# Editing a minibinder against an Algoriphagus DUF4174 protein

The starting design is an 83-residue minibinder that uses its first two helices to grip a DUF4174 domain-containing protein from Algoriphagus.

Target sequence: MNWLIAFVFMSLFQKDCVPEDLLWKHRILIYTGEGDFSAWLSEDLAKDLTTRKLLYFQFREYKLRNSNFKEPIQSVAFLRKLELDPTVKEKWVLIGLDGGIKNSGIGTPTPAAIFRIIDAMPMRQFEIRPGDK

Starting binder: MTKEEKMKLLKRIGEAMKKYAEKQYPGNEKIVSENMDFYAAIGVWLLGQRPGVDVEKIKKMSDDELVKFMEEVKKEYEAAQAQ

The predicted pose of the binder on its target:
Amino acid sequence: MNWLIAFVFMSLFQKDCVPEDLLWKHRILIYTGEGDFSAWLSEDLAKDLTTRKLLYFQFREYKLRNSNFKEPIQSVAFLRKLELDPTVKEKWVLIGLDGGIKNSGIGTPTPAAIFRIIDAMPMRQFEIRPGDK
Amino acid sequence: MTKEEKMKLLKRIGEAMKKYAEKQYPGNEKIVSENMDFYAAIGVWLLGQRPGVDVEKIKKMSDDELVKFMEEVKKEYEAAQAQ
């Protein structure tokens, strides 16, 4: 088999990520709106995001603008989780490890507010307990 | 059990209970999520605090067996919290 042909063939059948591909690997913040999302983009958050397994997806005008996830996504699948009412222009949802919507809100979420919500979750509290004890 | 093994078992439990909740409340993601929050707390209690848990038996359970088991654990959990 020609390796160049095989590489091109595999690339053509690669599937863009949907939220269900992230189950039990990541918590997911999805945001759409025109608010100031710059706090999320700070390199200072990297450890806090990683320890909480948290990925964020900032949308504007139905297009992905910023994320800490490096692979291609199916934006429609992520946007659908927002369950947007036609009158709502700015909204966020927080999805837990199990794929359930754990919280949502209007306006621009701050990292501190989202981390507080995550840190109250039973699975998060289990994650931060000392090792095998 | 290591913490990693407990996490894998919590994932397995969560997957079975999510399927069950989705059958009970089709199309109602909020109620399914609330059920999942409740069973997550129960699973953490089961693997972290309940004495005498038989992990090897739990690992071998089918989805249906696990649902029945977790509903029995739910009753035990609720009784413990009422005290």

Binder helix 1 lies against the target's Trp24, Met123, Phe126 and Glu127, with lysines hydrogen-bonding to target backbone on either side. Helix 2 runs past the target's Asp98 to Lys102 stretch and on to Pro122 and Phe126.

Nothing here is measured in a lab: the structures and the effect of every edit are computed predictions. Each variant is built from and compared with the best design so far, called the reference. Edits always refer to binder positions.

## K11D

The binder's Lys11, in helix 1, packs against the target's Trp24. Put simply, K11D is predicted to make this binder stick much less tightly. No reliable bound structure emerges. Lysine can lay its hydrocarbon stem along an indole ring, whereas aspartate probably brings a poorly suited negative charge right up to it.

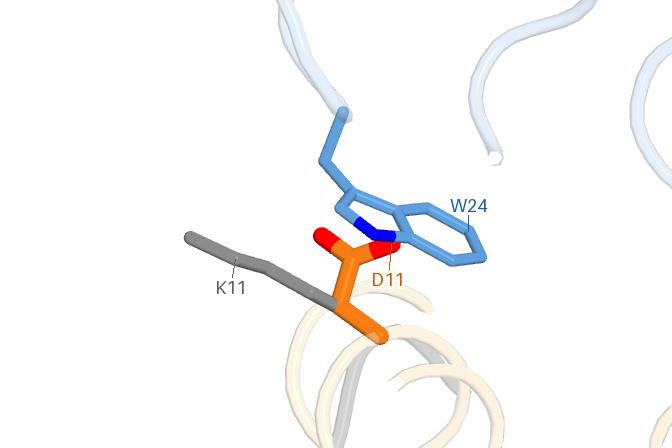
K11D beside the target's Trp24, laid onto the earlier pose, with the old side chain gray, the new one orange and target residues blue. Here and below, any dashes link polar atoms that lie close in one sampled model; the text follows the consensus of the predictions, so the two can differ.

## K3L+E29F

Lys3 in helix 1 hydrogen-bonds to the backbone of the target's Phe126, Glu127 and Arg129, while Glu29 in helix 2 sits near the target's similarly charged Glu83. After K3L+E29F, the binder is expected to show a large loss in affinity, and its placement becomes uncertain. Leucine cannot make lysine's side-chain hydrogen bonds, but either edit could be responsible.

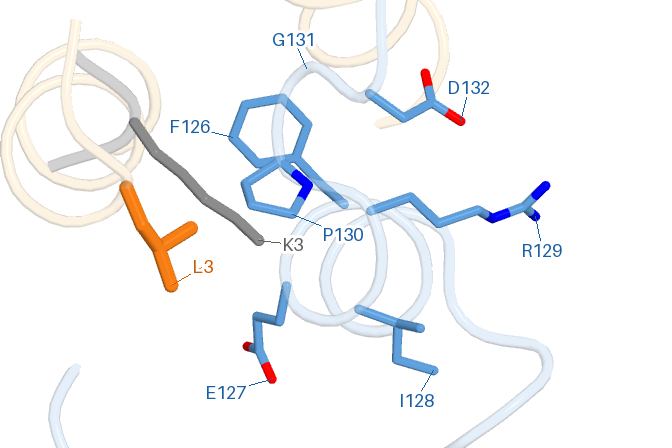
K3L with target residues Phe126 through Asp132.

## M1R+L10A

Met1, at the binder's N-terminus, only grazes the target's Asp132, and Leu10 in helix 1 rests on the target's Met123 and Phe126. Predicted binding under M1R+L10A is severely impaired, with no dependable pose. Alanine would leave a gap over a hydrophobic patch, which seems the likelier cause, although the pair cannot establish that.

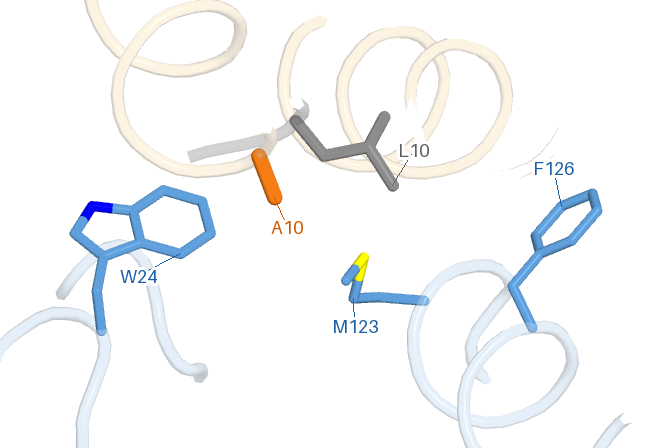
L10A with the target's Trp24, Met123 and Phe126.

## G14D

Gly14 in helix 1 makes only marginal contact with the target's Trp24. Carrying G14D, the design is predicted to be a weaker binder than the reference. The aspartate reaches Trp24 but also approaches the target's Asp98, and the binder's Met36 stops packing against that residue. Repulsion between the carboxylates probably outweighs the added contact.

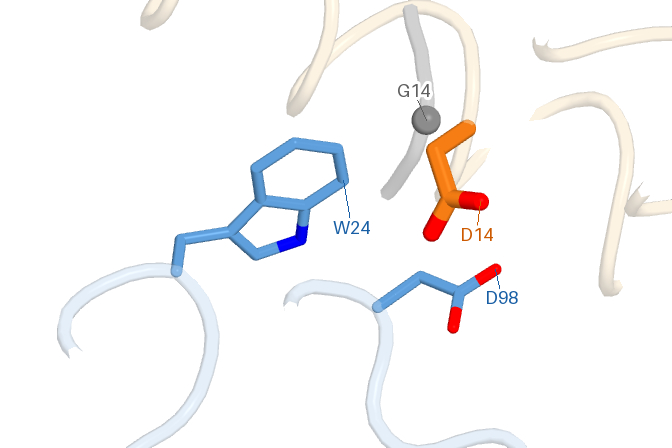
G14D with the target's Trp24 and Asp98.

## K3Q+L10R

This variant replaces both Lys3, which bonds to the target backbone around Glu127, and Leu10, which covers the target's Met123 and Phe126. Taken together, K3Q+L10R appears to strongly disfavor binding in the prediction, and no trustworthy complex forms. Glutamine is shorter than lysine and uncharged, while arginine puts a charge against a greasy surface. Either could do the damage.

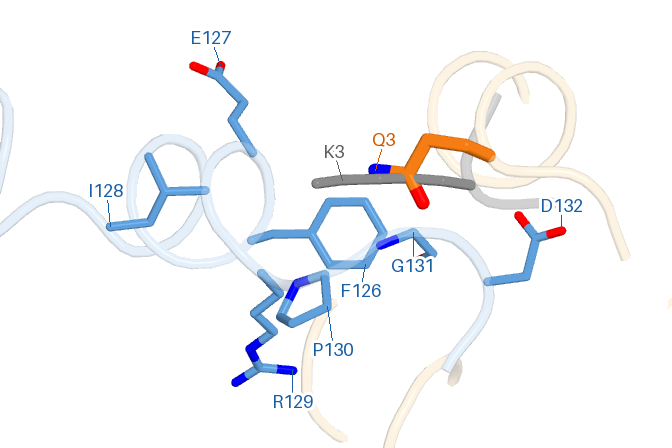
K3Q, laid onto the earlier pose, with target residues Phe126 through Asp132.

## L10W

Here Leu10 changes alone, at its contact with the target's Met123 and Phe126. The computed verdict on L10W is a greatly impaired binder, without a settled pose. Tryptophan is hydrophobic too, so that property is apparently not enough. Its large, rigid ring may simply not fit.

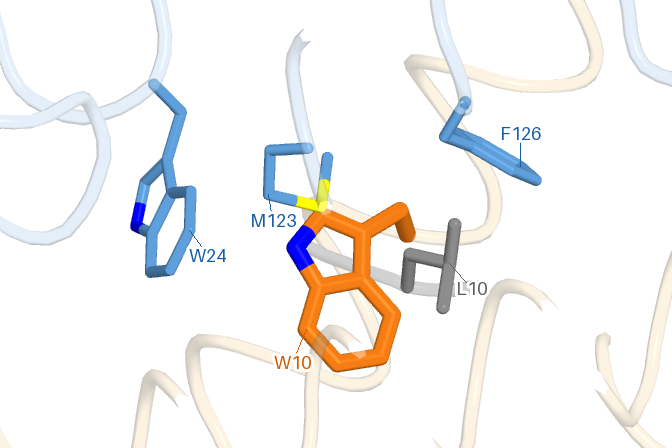
L10W with the target's Trp24, Met123 and Phe126.

## Q49D

Gln49, in the binder loop after helix 2, brushes the target's Arg129. Q49D is predicted to make this binder stick more tightly, and it becomes the reference. Asp49 forms a salt bridge with Arg129, while the backbone of the binder's Lys3 loses its hydrogen bond to the target's Asp132. Pairing opposite charges at the rim plausibly more than covers that loss.

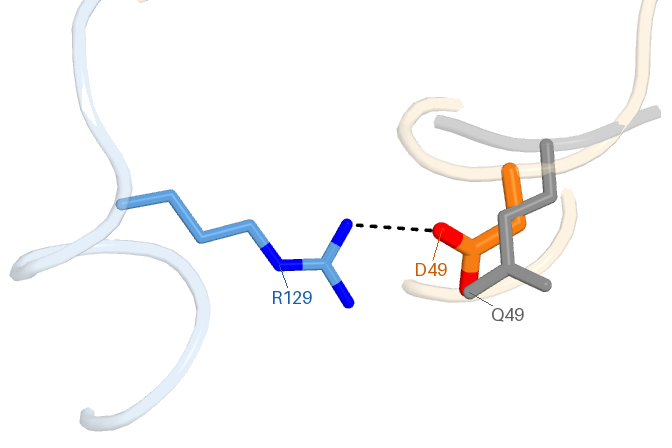
Q49D with the target's Arg129.

## K18H

Lys18 in helix 1 donates a hydrogen bond to the backbone of the target's Asp98. After K18H, the model shows a loss in affinity relative to the reference. Histidine hardly reaches Asp98 and the bond is gone. Being shorter and mostly neutral, it is probably a poor stand-in for a long, charged donor beside an acidic loop.

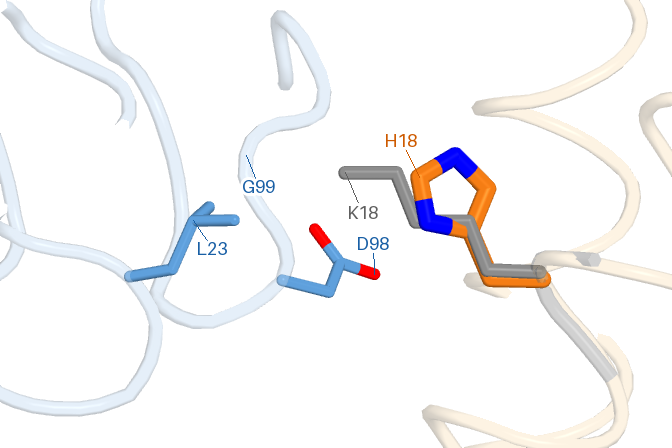
K18H with the target's Leu23, Asp98 and Gly99.

## L10Y+M36R

Leu10 sits on the target's Met123 and Phe126, and Met36 in helix 2 leans on the target's Asp98. Modelled binding under L10Y+M36R is badly impaired, and the binder finds no convincing placement. Tyrosine may crowd the site as tryptophan seems to, but this variant cannot separate its effect from the arginine's.

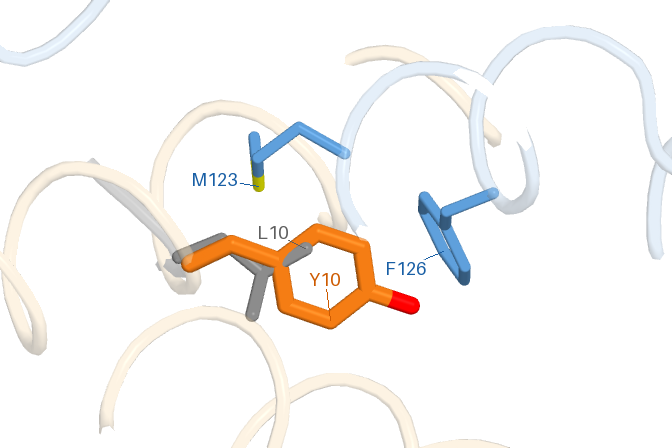
L10Y, laid onto the earlier pose, with the target's Met123 and Phe126.

## L10V

Valine is a conservative replacement for Leu10, the aliphatic side chain against the target's Met123 and Phe126. Carrying L10V, the design is predicted to be a far weaker binder, again lacking a reliable pose. Valine has less reach, and its beta branch suits helices less well. With both larger and smaller hydrophobes faring poorly, the position seems to demand a particular shape.

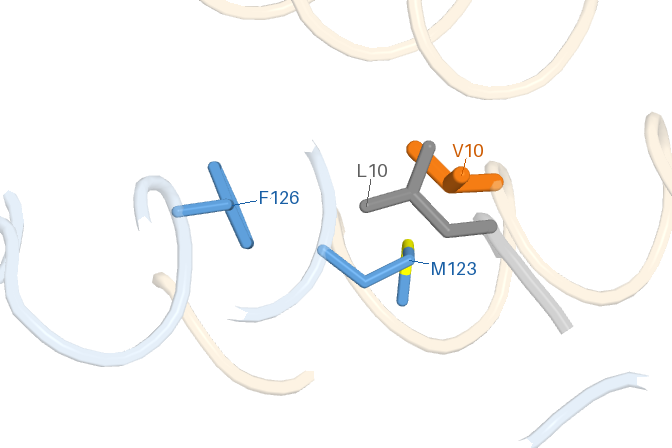
L10V with the target's Met123 and Phe126.

## M36R

Now Met36, which packs against the target's Asp98, is the only residue changed. Taken on its own, M36R appears to strongly disfavor binding in the model.

The new contacts look attractive: Arg36 makes a salt bridge with Asp98 and hydrogen-bonds to its backbone, and the binder's Glu15 gains a hydrogen bond to the target's Trp24. However, the binder's Lys18 loses its bond to the Asp98 backbone. Arginine may be displacing an existing partner while paying to shed its water, so a new salt bridge need not be a net gain.

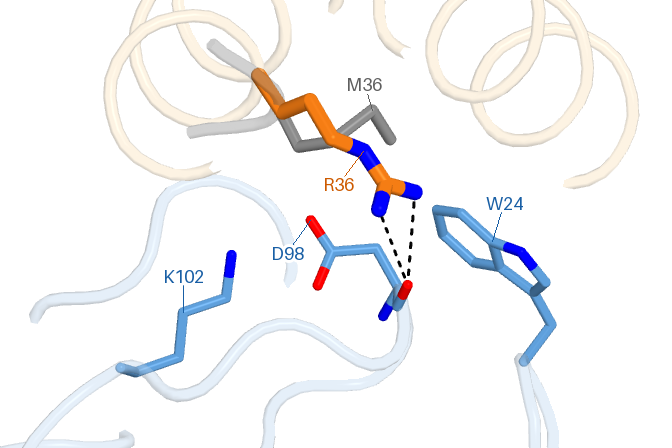
M36R with the target's Trp24, Asp98 and Lys102.

## G14L

Gly14 has no side chain and scarcely meets the target's Trp24. The predicted verdict on G14L is an improved binder, and it joins Q49D in the reference.

Leu14 packs against Trp24, as the binder's Glu15 now does too. Some packing is lost elsewhere, from the binder's Lys3 and Leu10 to the target's Phe126 and from the binder's Met7 to the target's Met123. Leucine probably succeeds by covering the indole without the charge that aspartate brings, and it also favors a helix more than glycine does.

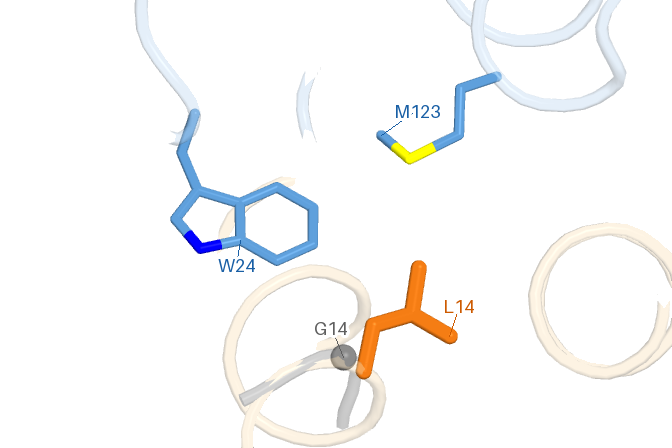
G14L with the target's Trp24 and Met123.

## L14H

The newly installed Leu14 lies against the target's Trp24. Put simply, L14H is expected to make this binder stick much less tightly.

His14 contacts both Trp24 and the target's Asp98, and the packing lost with G14L returns. Yet the binder's Lys18 loses its bond to the Asp98 backbone, Glu15 leaves Trp24, and Lys3 leaves the target's Gly131. Together with G14D, this suggests that polar groups here disturb the Asp98 region, while a nonpolar side chain fits.

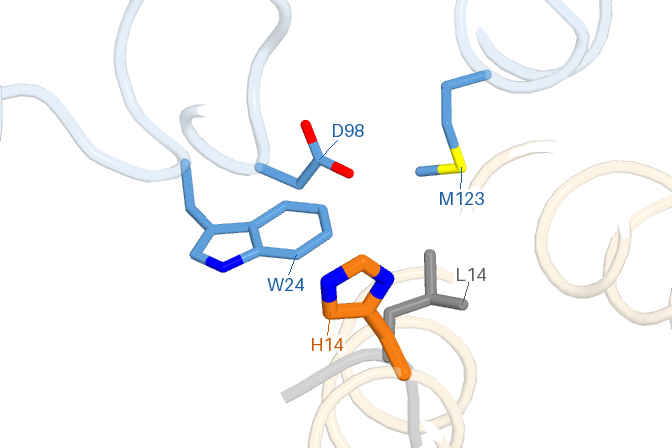
L14H with the target's Trp24, Asp98 and Met123.

## E29V

The binder's Glu29 lies close to the target's Glu83, a potentially repulsive pairing. After E29V, the binder shows a predicted loss in affinity. Valine makes no lasting contact with the target, and the contacts do not explain the drop. Glutamate may help stabilize helix 2, but that is a guess.

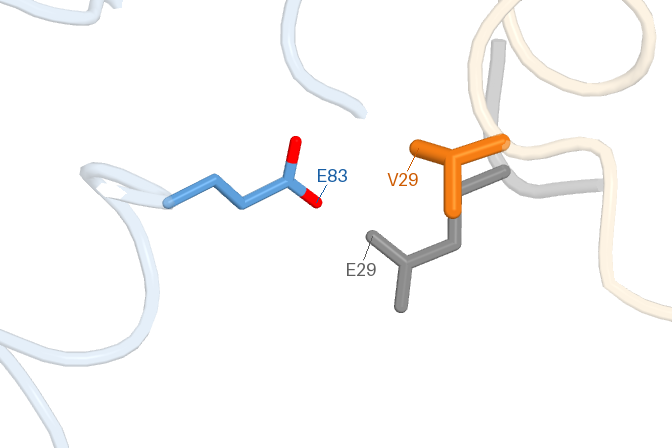
E29V with the target's Glu83.

## L10K

In the current reference, the binder's Leu10 packs against the target's Met123. Computed binding under L10K is severely impaired, and no credible pose remains. Lysine has a hydrocarbon stem, but it lacks leucine's branched shape and would probably bring an unpaired charge into the hydrophobic contact.

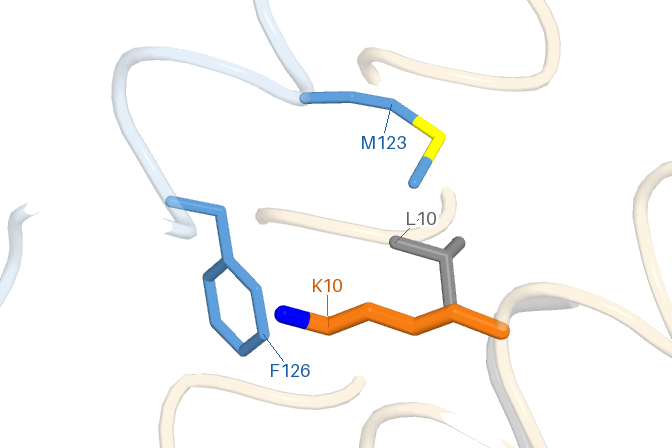
L10K, laid onto the earlier pose, with the target's Met123 and Phe126.

## A40M

Ala40 in helix 2 lightly touches the target's Pro122 and Met123. Carrying A40M, the design is predicted to be a much weaker binder than the reference. Met40 reaches across to the target's Trp24 and Asp98, and the binder's Met7 regains contact with Met123. Those additions do not explain the result, though the longer side chain may crowd the space near the binder's Leu14 and Met36.

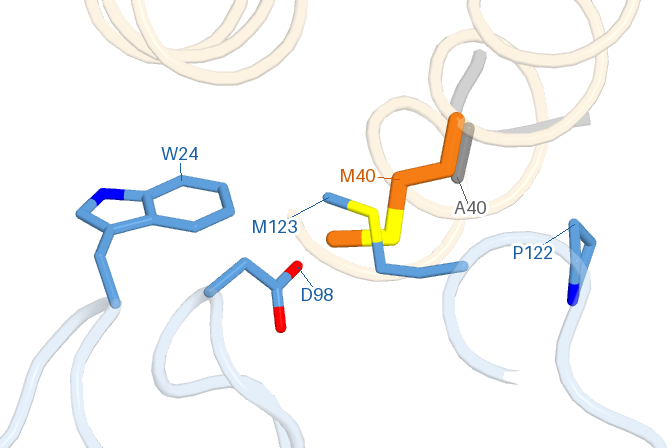
A40M with the target's Trp24, Asp98, Pro122 and Met123.

## K11V+S33N

Lys11 packs against the target's Trp24, while Ser33 in helix 2 hydrogen-bonds to the target's Lys102 and the backbone of its Ile101. Taken as a pair, K11V+S33N appears to favor binding in the prediction, and both edits enter the reference.

Val11 keeps the Trp24 contact, consistent with the ring favoring hydrocarbon over a carboxylate. Asn33 keeps serine's hydrogen-bond partners and adds packing against the target's Gly100 and Lys102. The binder's Leu14 also reaches the target's Met123, while its Ala41 leaves the target's Pro122. A snugger fit at either site could explain the gain, so neither edit gets sole credit.

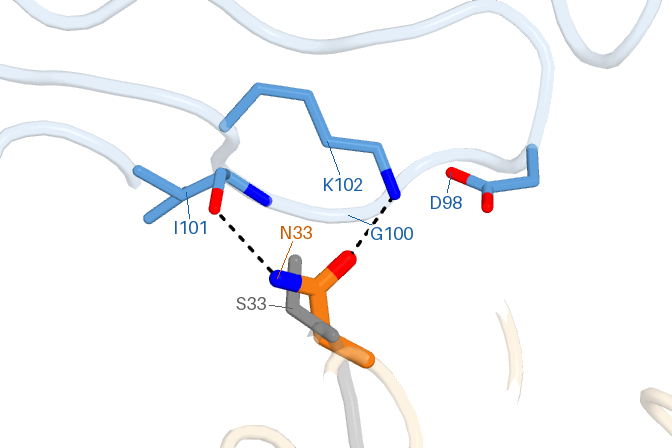
S33N with the target's Asp98, Gly100, Ile101 and Lys102.

## M1F

The binder's Met1 has only a glancing contact with the target's Asp132. The computed verdict on M1F is an equivalent binder, so the reference stays. Phe1 is just as peripheral, and the binder's Asp49 no longer sits near Asp132, with no evident benefit. This terminus probably contributes little with either hydrophobic side chain.

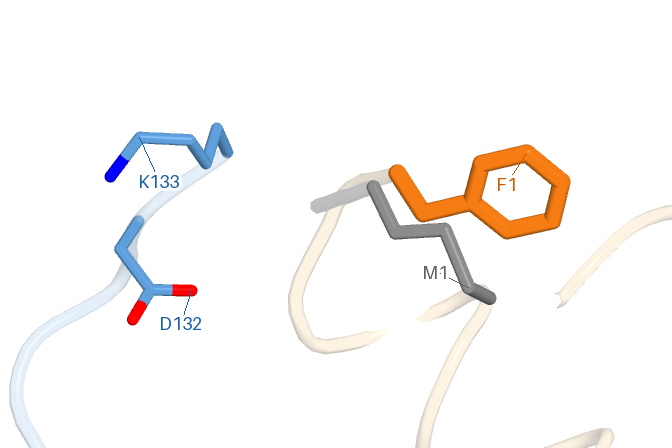
M1F with the target's Asp132 and Lys133.

## The resulting design

The best design overall carries K11V+G14L+S33N+Q49D. It is predicted to bind far better than the starting design, with a confidently modelled interface.

Final binder: MTKEEKMKLLVRILEAMKKYAEKQYPGNEKIVNENMDFYAAIGVWLLGDRPGVDVEKIKKMSDDELVKFMEEVKKEYEAAQAQ

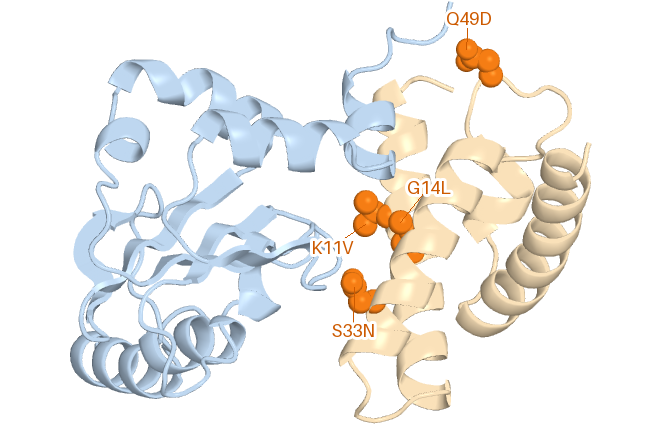
The whole final complex, with the target pale blue, the binder pale orange and the side chains that differ from the start as orange spheres.

## What this target wants from a binder

The predictions favor nonpolar cover for the target's Trp24, Met123 and Phe126. Binder position 10 wants leucine, since larger, smaller and charged replacements all fare badly. Position 14 also does best with leucine, and position 11 needs hydrocarbon against Trp24, supplied here by valine. The binder's Met7, Val44 and Leu47 cover Phe126, though they are untested.

Around that core, the predictions favor hydrogen-bond donors that reach the target backbone: Lys18 to Asp98, Asn33 to Ile101, and Lys3 to Glu127 and Arg129. The evidence is clearest for Lys18, as the other positions change only in paired edits. Aspartate is favored at binder position 49, although its salt bridge to the target's Arg129 is not a steady feature of the final model.

They disfavor aspartate at binder position 11, aspartate or histidine at 14, arginine in place of Met36, and methionine in place of Ala40. They also favor keeping Glu29 over valine despite its acidic neighbor on the target. Extra contacts and tidier charges are no guarantee here, particularly when they come at the cost of the binder's bond from Lys18 to the target's Asp98.